Tuning a nanobody against a Clostridium PilZ domain protein

The starting design is a 119-residue nanobody that sits against a PilZ domain-containing protein from Clostridium, mainly through its CDR2 loop. All structures and binding effects here are computed, not measured.

Target sequence: MKKSDYSNLSNRDSMFPKERRIRRRRKYDEQIKIVSRNIDKVDIEVTGVDISIYGIGFISDSNFEKDDILEMLFYYESITIPAIIEVTHSNLYDDGFFTGGKFIGMQNLYREILREFLDK

Starting nanobody: EVQLLESGGGEVQPGGSLRLSCAASGFTISDYAMSWYRQAPGKQREWVSVIMILGLTFYAESVKGRFTISRDNAKNTLYLQMSSLRAEDTAVYYCAKWGTGSSYGRTYWGQGTLVTVKP

Predicted structure:
């Protein structure tokens, strides 16, 4: 198994269309369950910080590395949304790590739900 | 104890359809990312598709829109529905379990099933 196999998980063609409006970033403080890290099954719960159409930020006791591929579940308005993210940064803070990642996989139904939330 | 048994290969005309099956034993397929790879004669094995633990699916660009990966967790079976088949889809198709751990994160492979798209 090579890291290049993960790059084929990128759904660039199915990413949200480029938005001309100002991209909204919202506070998002729900629990997130991470079920996979770089093909390894894991069971890690983290706490959200913010979310946008392009990505999600969270805090955790676990360190993540840039380019890690995470499969996760996160809540939005009583809906549990599965997504794949690619970690863009993870930095040590007093109480743990702050991690940011970009969405690279999400079912279209959930992507549209998230878009509508963020456009309100 | 992990076994992957592919079936469903055969000869088909261009534009035709075929469904591959992969019966898994020794593990629960819904706990792992499951994938299909293929190897044409004289070429390296290439990734075709994956279904992730949470059910998200991804495809190589060359098969996107023509192939559909799915699984039946009750039967512990992975599927690849192929349509609009082309000569360049001729290959041995392998079911694969994406593993865990660095030294054991190796992909487990089945024996493969041959798909031949007639010229």
């Amino acid at each position: 198994m090579k890291k290049s196999d993960y790059s084929n998980l990128s759904n660039r063609d199915s990413m949200f269309p480029k938005e001309r409006r100002i991209r909204r970033r919202r506070k998002y403080d729900e629990q997130i369950k991470i079920v996979s890290r770089n093909i390894d099954k894991v069971d890690i719960e983290v706490t959200g910080v913010d979310i946008s159409i392009y990505g999600i930020g969270f805090i955790s006791d676990s360190n993540f590395e840039k380019d890690d591929i995470l499969e996760m579940l996160f809540y939005y308005e009583s809906i549990t949304i599965p997504a794949i993210i690619e970690v863009t940064h993870s930095n040590l803070y007093d109480d743990g790590f702050f991690t940011g990642g970009k969405f690279i996989g999400m079912q279209n139904l959930y992507r549209e739900i998230l878009r509508e939330f963020l456009d309100k | 104890e992990v076994q992957l048994l592919e079936s469903g290969g055969g000869e088909v005309q261009p534009g035709g359809s075929l469904r591959l099956s992969c019966a898994a034993s020794g593990f629960t397929i819904s706990d792992y990312a499951m994938s299909w790879y293929r190897q044409a004669p004289g070429k390296q094995r290439e990734w075709v598709s994956v279904i992730m633990i949470l059910g998200l699916t991804f495809y190589a660009e060359s098969v996107k829109g023509r192939f559909t990966i799915s699984r039946d967790n009750a039967k512990n079976t992975l599927y690849l529905q192929m349509s609009s088949l082309r000569a360049e889809d001729t290959a041995v198709y392998y079911c694969a379990k994406w593993g865990t751990g660095s030294s054991y994160g190796r992909t487990y492979w089945g024996q493969g099933t041959l798909v031949t798209v007639k010229p």

Numbering runs sequentially along each chain, not by an antibody scheme. In CDR2, M52, L54, L56 and F58 cover a largely hydrophobic target surface that includes V35, L73, P82 and I84, while the backbone at I53 and L54 hydrogen-bonds to target E71. D31 in CDR1 forms a salt bridge with target K41. In CDR3, W98 rests against target M1, D5 and I39, and the G101 backbone bonds to target D40. Framework residues Y37 and W47 meet target D5 and N8, respectively.

1. Problem: What would you expect G55→Y in the binder to do to binding? Solution: A decline is predicted. G55 only grazes target E71, and with tyrosine there is no reliable pose. The loop may need glycine's small size or backbone freedom. The starting design stays.

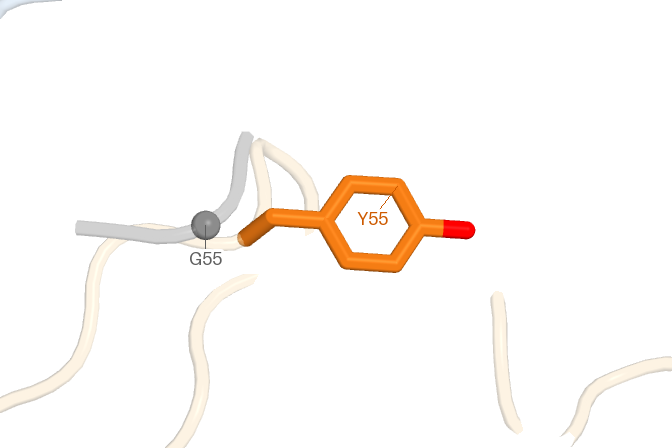
G55→Y, with the old residue gray and the new one orange; target residues, blue in close-ups, are too distant to appear here. Here and below, any dashes link polar atoms that lie close in one sampled model; the text goes by what most predictions agree on, which may be fewer bonds.

2. Problem: The claim is that L54→W with G101→R makes a better binder. Agree or disagree? Solution: Disagree; it is predicted to bind worse. L54 nestles among target V35, E71, M72, L73 and P82, where tryptophan may be too bulky, and arginine could disturb the backbone bond to target D40. The variant cannot be placed with confidence, so either mutation could be responsible.

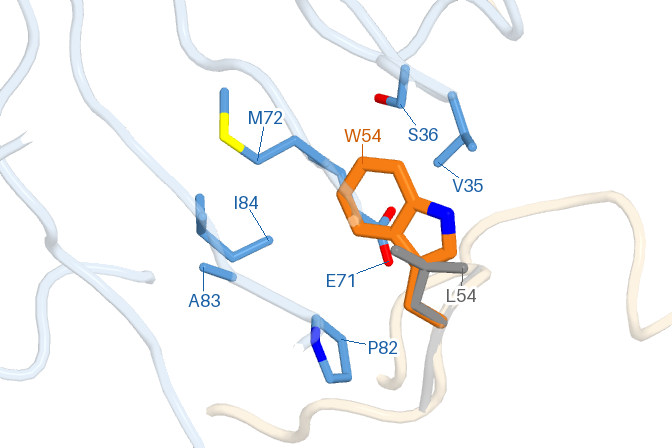
L54→W laid onto the earlier pose, near target V35, E71, M72 and P82.

3. Problem: If L54→Y, W98→L and G101→Y are made together, does binding suffer? Solution: Yes, it is expected to. The mutations alter residues that meet the target around V35, I39 and D40, and no dependable pose emerges to separate their effects. The starting design remains the best so far.

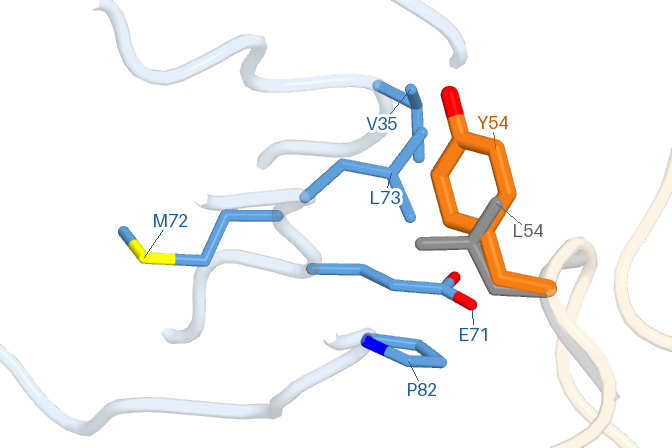
L54→Y laid onto the earlier pose, among target V35, E71, M72, L73 and P82.

4. Problem: Gain, loss or no change from L56→I with Y104→R? Solution: A predicted gain. Binder position 56 keeps target A83 and I84 and trades M106 and Q107 for P82 and G105. Isoleucine, branching closer to the backbone, may fit this strand surface better. Binder residue 104 makes no lasting contact in either form, though an indirect contribution is possible. Both mutations carry forward.

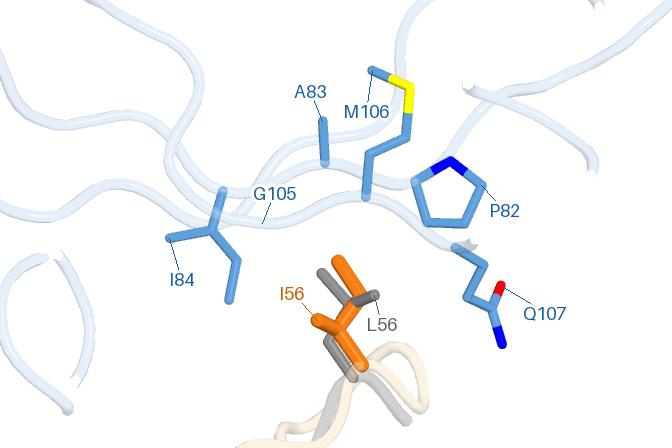
L56→I beside target P82, A83, I84, G105, M106 and Q107.

5. Problem: What outcome would you anticipate from D31→E, G55→H and F58→I? Solution: A steep decline in modelled binding. Beforehand, D31 pairs with target K41, G55 skims the surface, and F58 lies against target L9, R12, I84, I104 and G105. Losing the ring or crowding the glycine site could each hurt, but the new pose is too uncertain to tell.

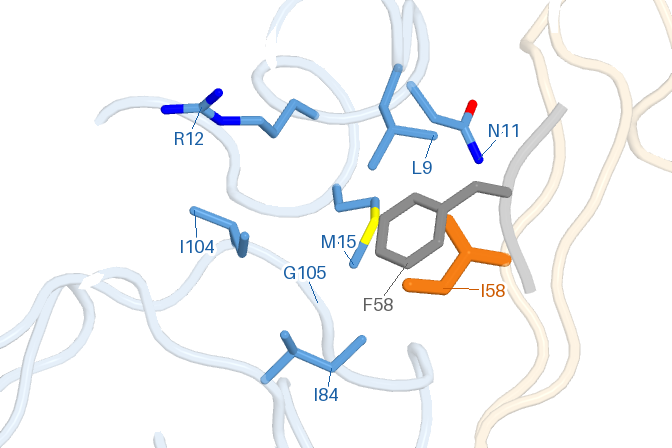
F58→I with target L9, R12, I84, I104 and G105.

6. Problem: The I56→F variant beats the best design so far. Agree or disagree? Solution: Agree, it is predicted to bind better. Phenylalanine holds target P82, A83, I84 and G105 and also reaches M106, probably burying more hydrophobic surface. The pose shifts: binder Y32, M52 and I53 pick up target K41, E71 and V35, respectively, while D31 loses its salt bridge. F56 is kept.

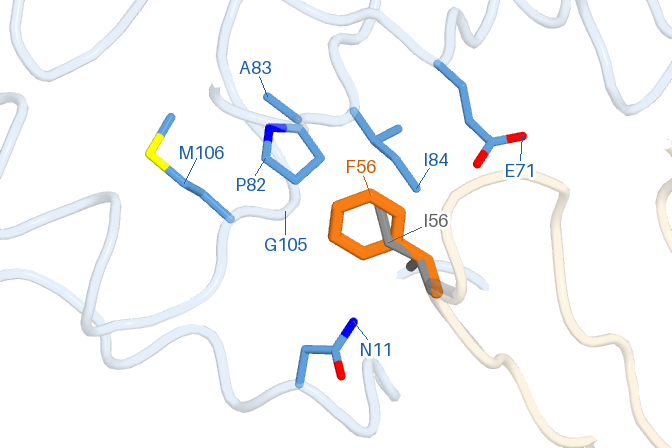
I56→F, with the earlier binder laid onto the variant's pose, near target P82, I84 and M106.

7. Problem: Would binding suffer from I53→R, F56→L and W98→R? Solution: Yes, the prediction is far worse. I53 had touched target V35 and K41, F56 the patch around target I84, and W98 target I39. This variant charges two hydrophobic positions and shrinks a third, and without a trustworthy pose the blame cannot be divided.

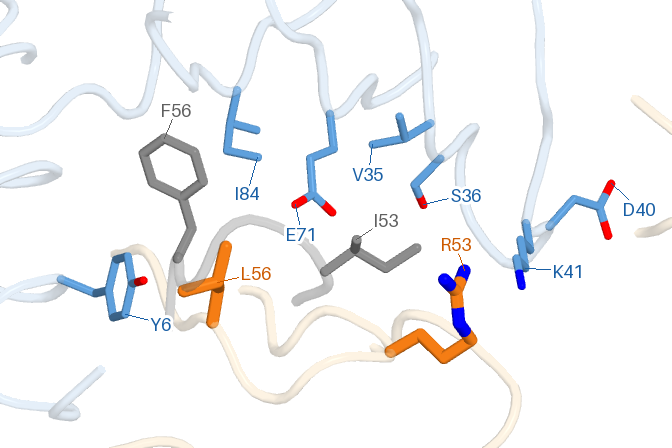
F56→L and I53→R with target V35, K41, E71 and I84.

8. Problem: Does F58→R bring a gain, a loss or no change? Solution: Essentially no change in computed binding. The ring's packing against target L9 and I84 gives way to a hydrogen bond with the backbone of target I104, and binder D31 regains its salt bridge. Polar gains seem to offset the lost packing. F58 stays.

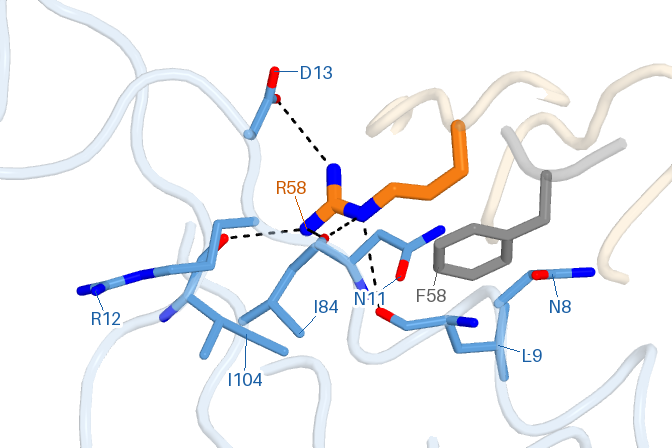
F58→R near target L9, R12, I84 and I104.

9. Problem: If you try M52→F, what do you expect for binding? Solution: A predicted improvement. Methionine touches only target E71, whereas phenylalanine also meets L9, I69 and I84, suggesting that the rigid ring fills a hydrophobic hollow. As the pose shifts, binder D31 and Y37 engage target K41 and D5, and binder Y32, I53 and L54 give up some packing. F52 joins the best design so far.

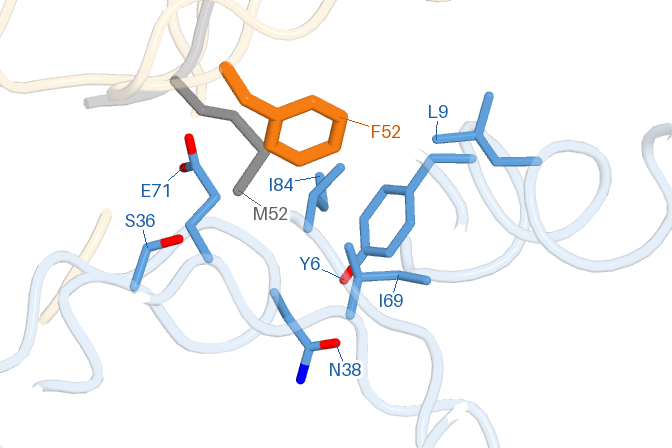
M52→F among target L9, I69, E71 and I84.

10. Problem: I53→L makes a better binder. Agree or disagree? Solution: Disagree; it is modelled as about equal. Leucine keeps the contact with target K41 and the bond to E71 and adds S36, while some framework packing is lost. That bond comes from the binder's backbone, which may explain why a similar side chain serves equally well. I53 stays.

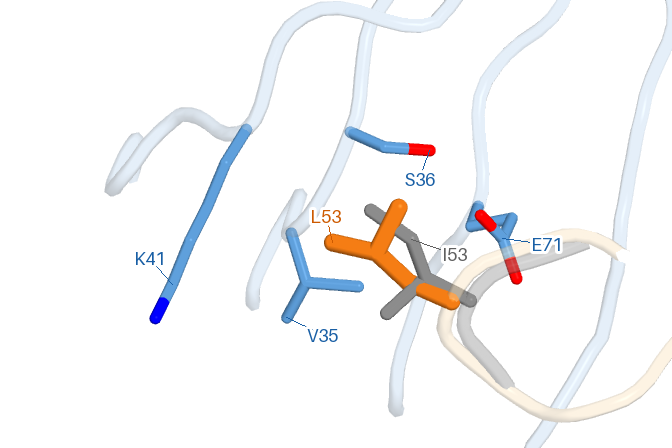
I53→L beside target V35, S36, K41 and E71.

11. Problem: If F52→S and F56→S are made, does binding suffer? Solution: Yes, predicted binding falls sharply. Between them, the rings cover target L9, I69, I84, M106 and their neighbours. Small, polar serines would probably leave that greasy surface bare, and the variant finds no convincing pose.

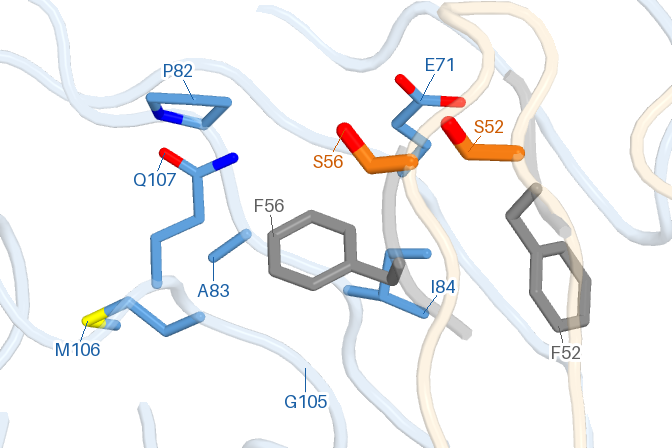
F56→S and F52→S with target E71, P82, I84 and M106.

12. Problem: Gain, loss or no change from D31→I with Y59→E? Solution: A predicted loss. Isoleucine cannot form the salt bridge and merely brushes target K41, while binder residue 59 has no stable contact before or after. The missing charge pair is a plausible cause, but variant 6 improves despite losing it, so the added glutamate or small rearrangements elsewhere may matter too.

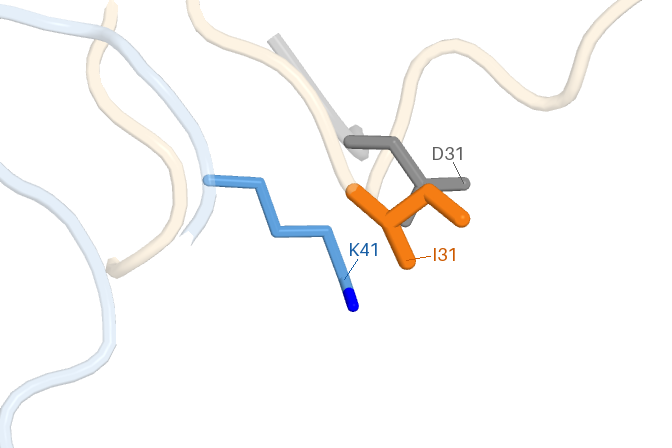
D31→I next to target K41.

13. Problem: What would you anticipate from F56→I, Y59→S and W98→R together? Solution: An improvement in computed binding. R98 keeps target I39, lets go of M1 and forms a salt bridge with D40. I56 no longer reaches target M106, and S59 just skims target L9 and S10. Binder Y37 moves from target D5 to M1, and binder Y32 meets target K41 as the D31 bridge breaks. The new charge pair is an appealing explanation, though this variant does not isolate it. All three mutations carry forward.

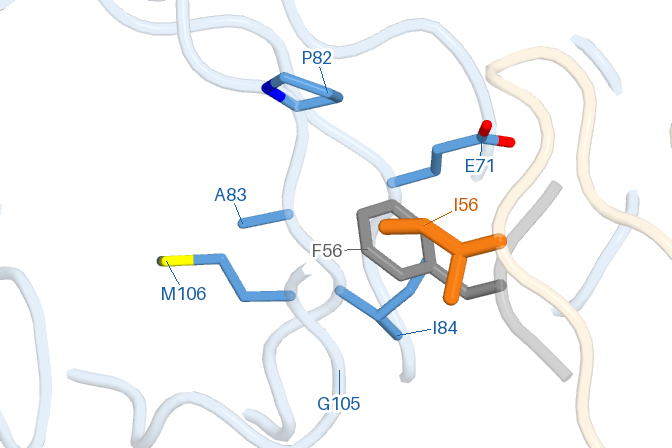
F56→I against target P82, A83, I84, G105 and M106.

14. Problem: R98→W improves on the best design so far. Agree or disagree? Solution: Disagree; it is predicted to bind far worse. Tryptophan touches target M1 and I39 but cannot pair with D40, and the pose shifts. Binder D31 and Y37 recover their earlier polar contacts without making up the difference. This single mutation shows that arginine is favored here, probably for its charge, and suggests that variant 7 suffers from its other mutations or its different background.

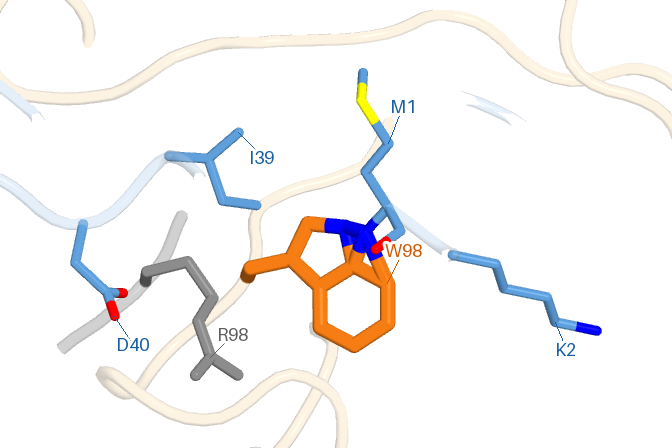
R98→W near target M1, K2, I39 and D40.

15. Problem: Would L54→F with R98→V hurt binding? Solution: Yes, it is expected to weaken. F54 makes the same contacts as leucine, while V98 retains target I39 but loses the bridge to D40. That loss fits the previous result, although the larger ring could also contribute, since nearby binder I53 and I56 shed some packing.

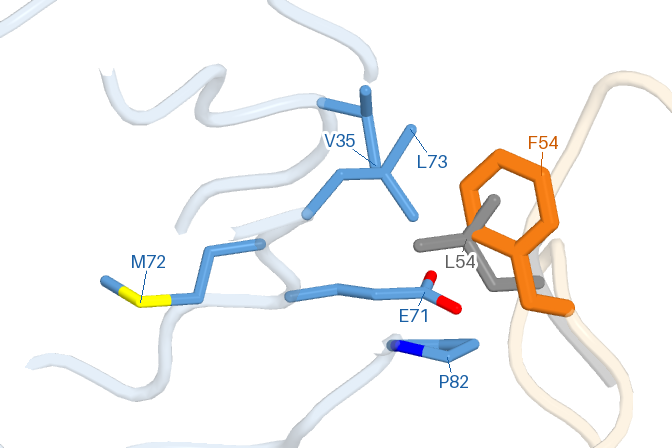
L54→F among target V35, E71, M72, L73 and P82.

16. Problem: Gain, loss or no change from F52→M with G105→S in the binder? Solution: A large predicted loss. Methionine meets target I39, E71 and I84 just as phenylalanine does. S105 adds a hydrogen bond to target D40, and the CDR3 backbone gains bonds to target K41, while packing on target M1, S10 and P82 thins. These mixed changes do not readily explain so large a drop.

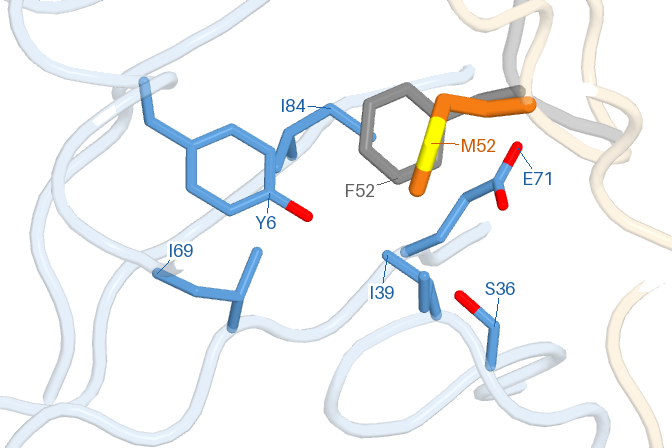
F52→M with target Y6, S36, I39, I69, E71 and I84.

17. Problem: What outcome would you expect from F52→M alone? Solution: A large decline in predicted binding, so this mutation could account for the previous result by itself. Both side chains touch target I39, E71 and I84, and the contacts offer no explanation. A flat, rigid ring presumably fills the space better than a flexible chain, in line with variant 9.

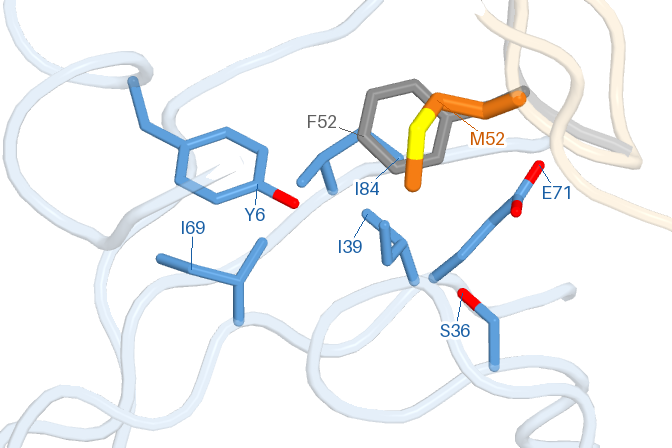
F52→M near target I39, I69, E71 and I84.

The best design overall is variant 13, which is predicted to bind far better than the start and has a confidently modelled interface. It carries M52→F, L56→I, Y59→S, W98→R and Y104→R.

Final nanobody: EVQLLESGGGEVQPGGSLRLSCAASGFTISDYAMSWYRQAPGKQREWVSVIFILGITFSAESVKGRFTISRDNAKNTLYLQMSSLRAEDTAVYYCAKRGTGSSRGRTYWGQGTLVTVKP

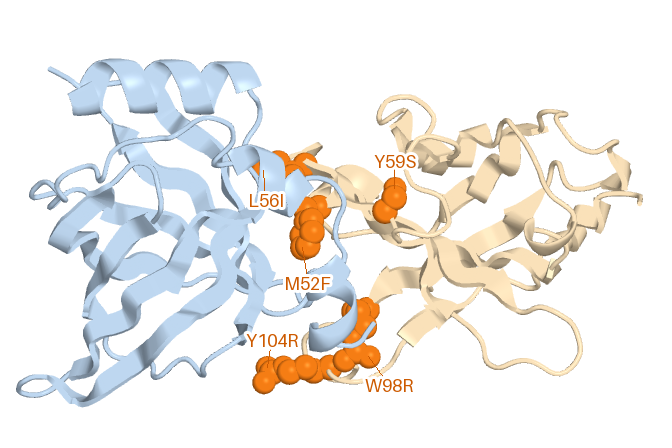
The final complex, with the target pale blue, the binder pale orange and side chains that differ from the start as orange spheres.

What does this target want? The predictions favor a hydrophobic CDR2 paired with a positive charge in CDR3. The clearest preferences are phenylalanine at binder position 52, against target I39, E71 and I84, and arginine at 98, lying along target I39 and pairing with D40. Position 56 suits a substantial hydrophobic side chain over target P82 to I84: the final design has isoleucine, although phenylalanine wins their only direct comparison. Leucine at 54 and isoleucine or leucine at 53 supply packing while their backbone bonds to target E71. Position 58 accepts phenylalanine or arginine in the background tested.

The predictions argue against methionine at 52 and against giving up the charge at 98. They also disfavor tyrosine in place of G55, and serines at 52 and 56 together. Aromatic residues at 54 appear only in losing variants, always alongside other mutations, so leucine is the safer choice there.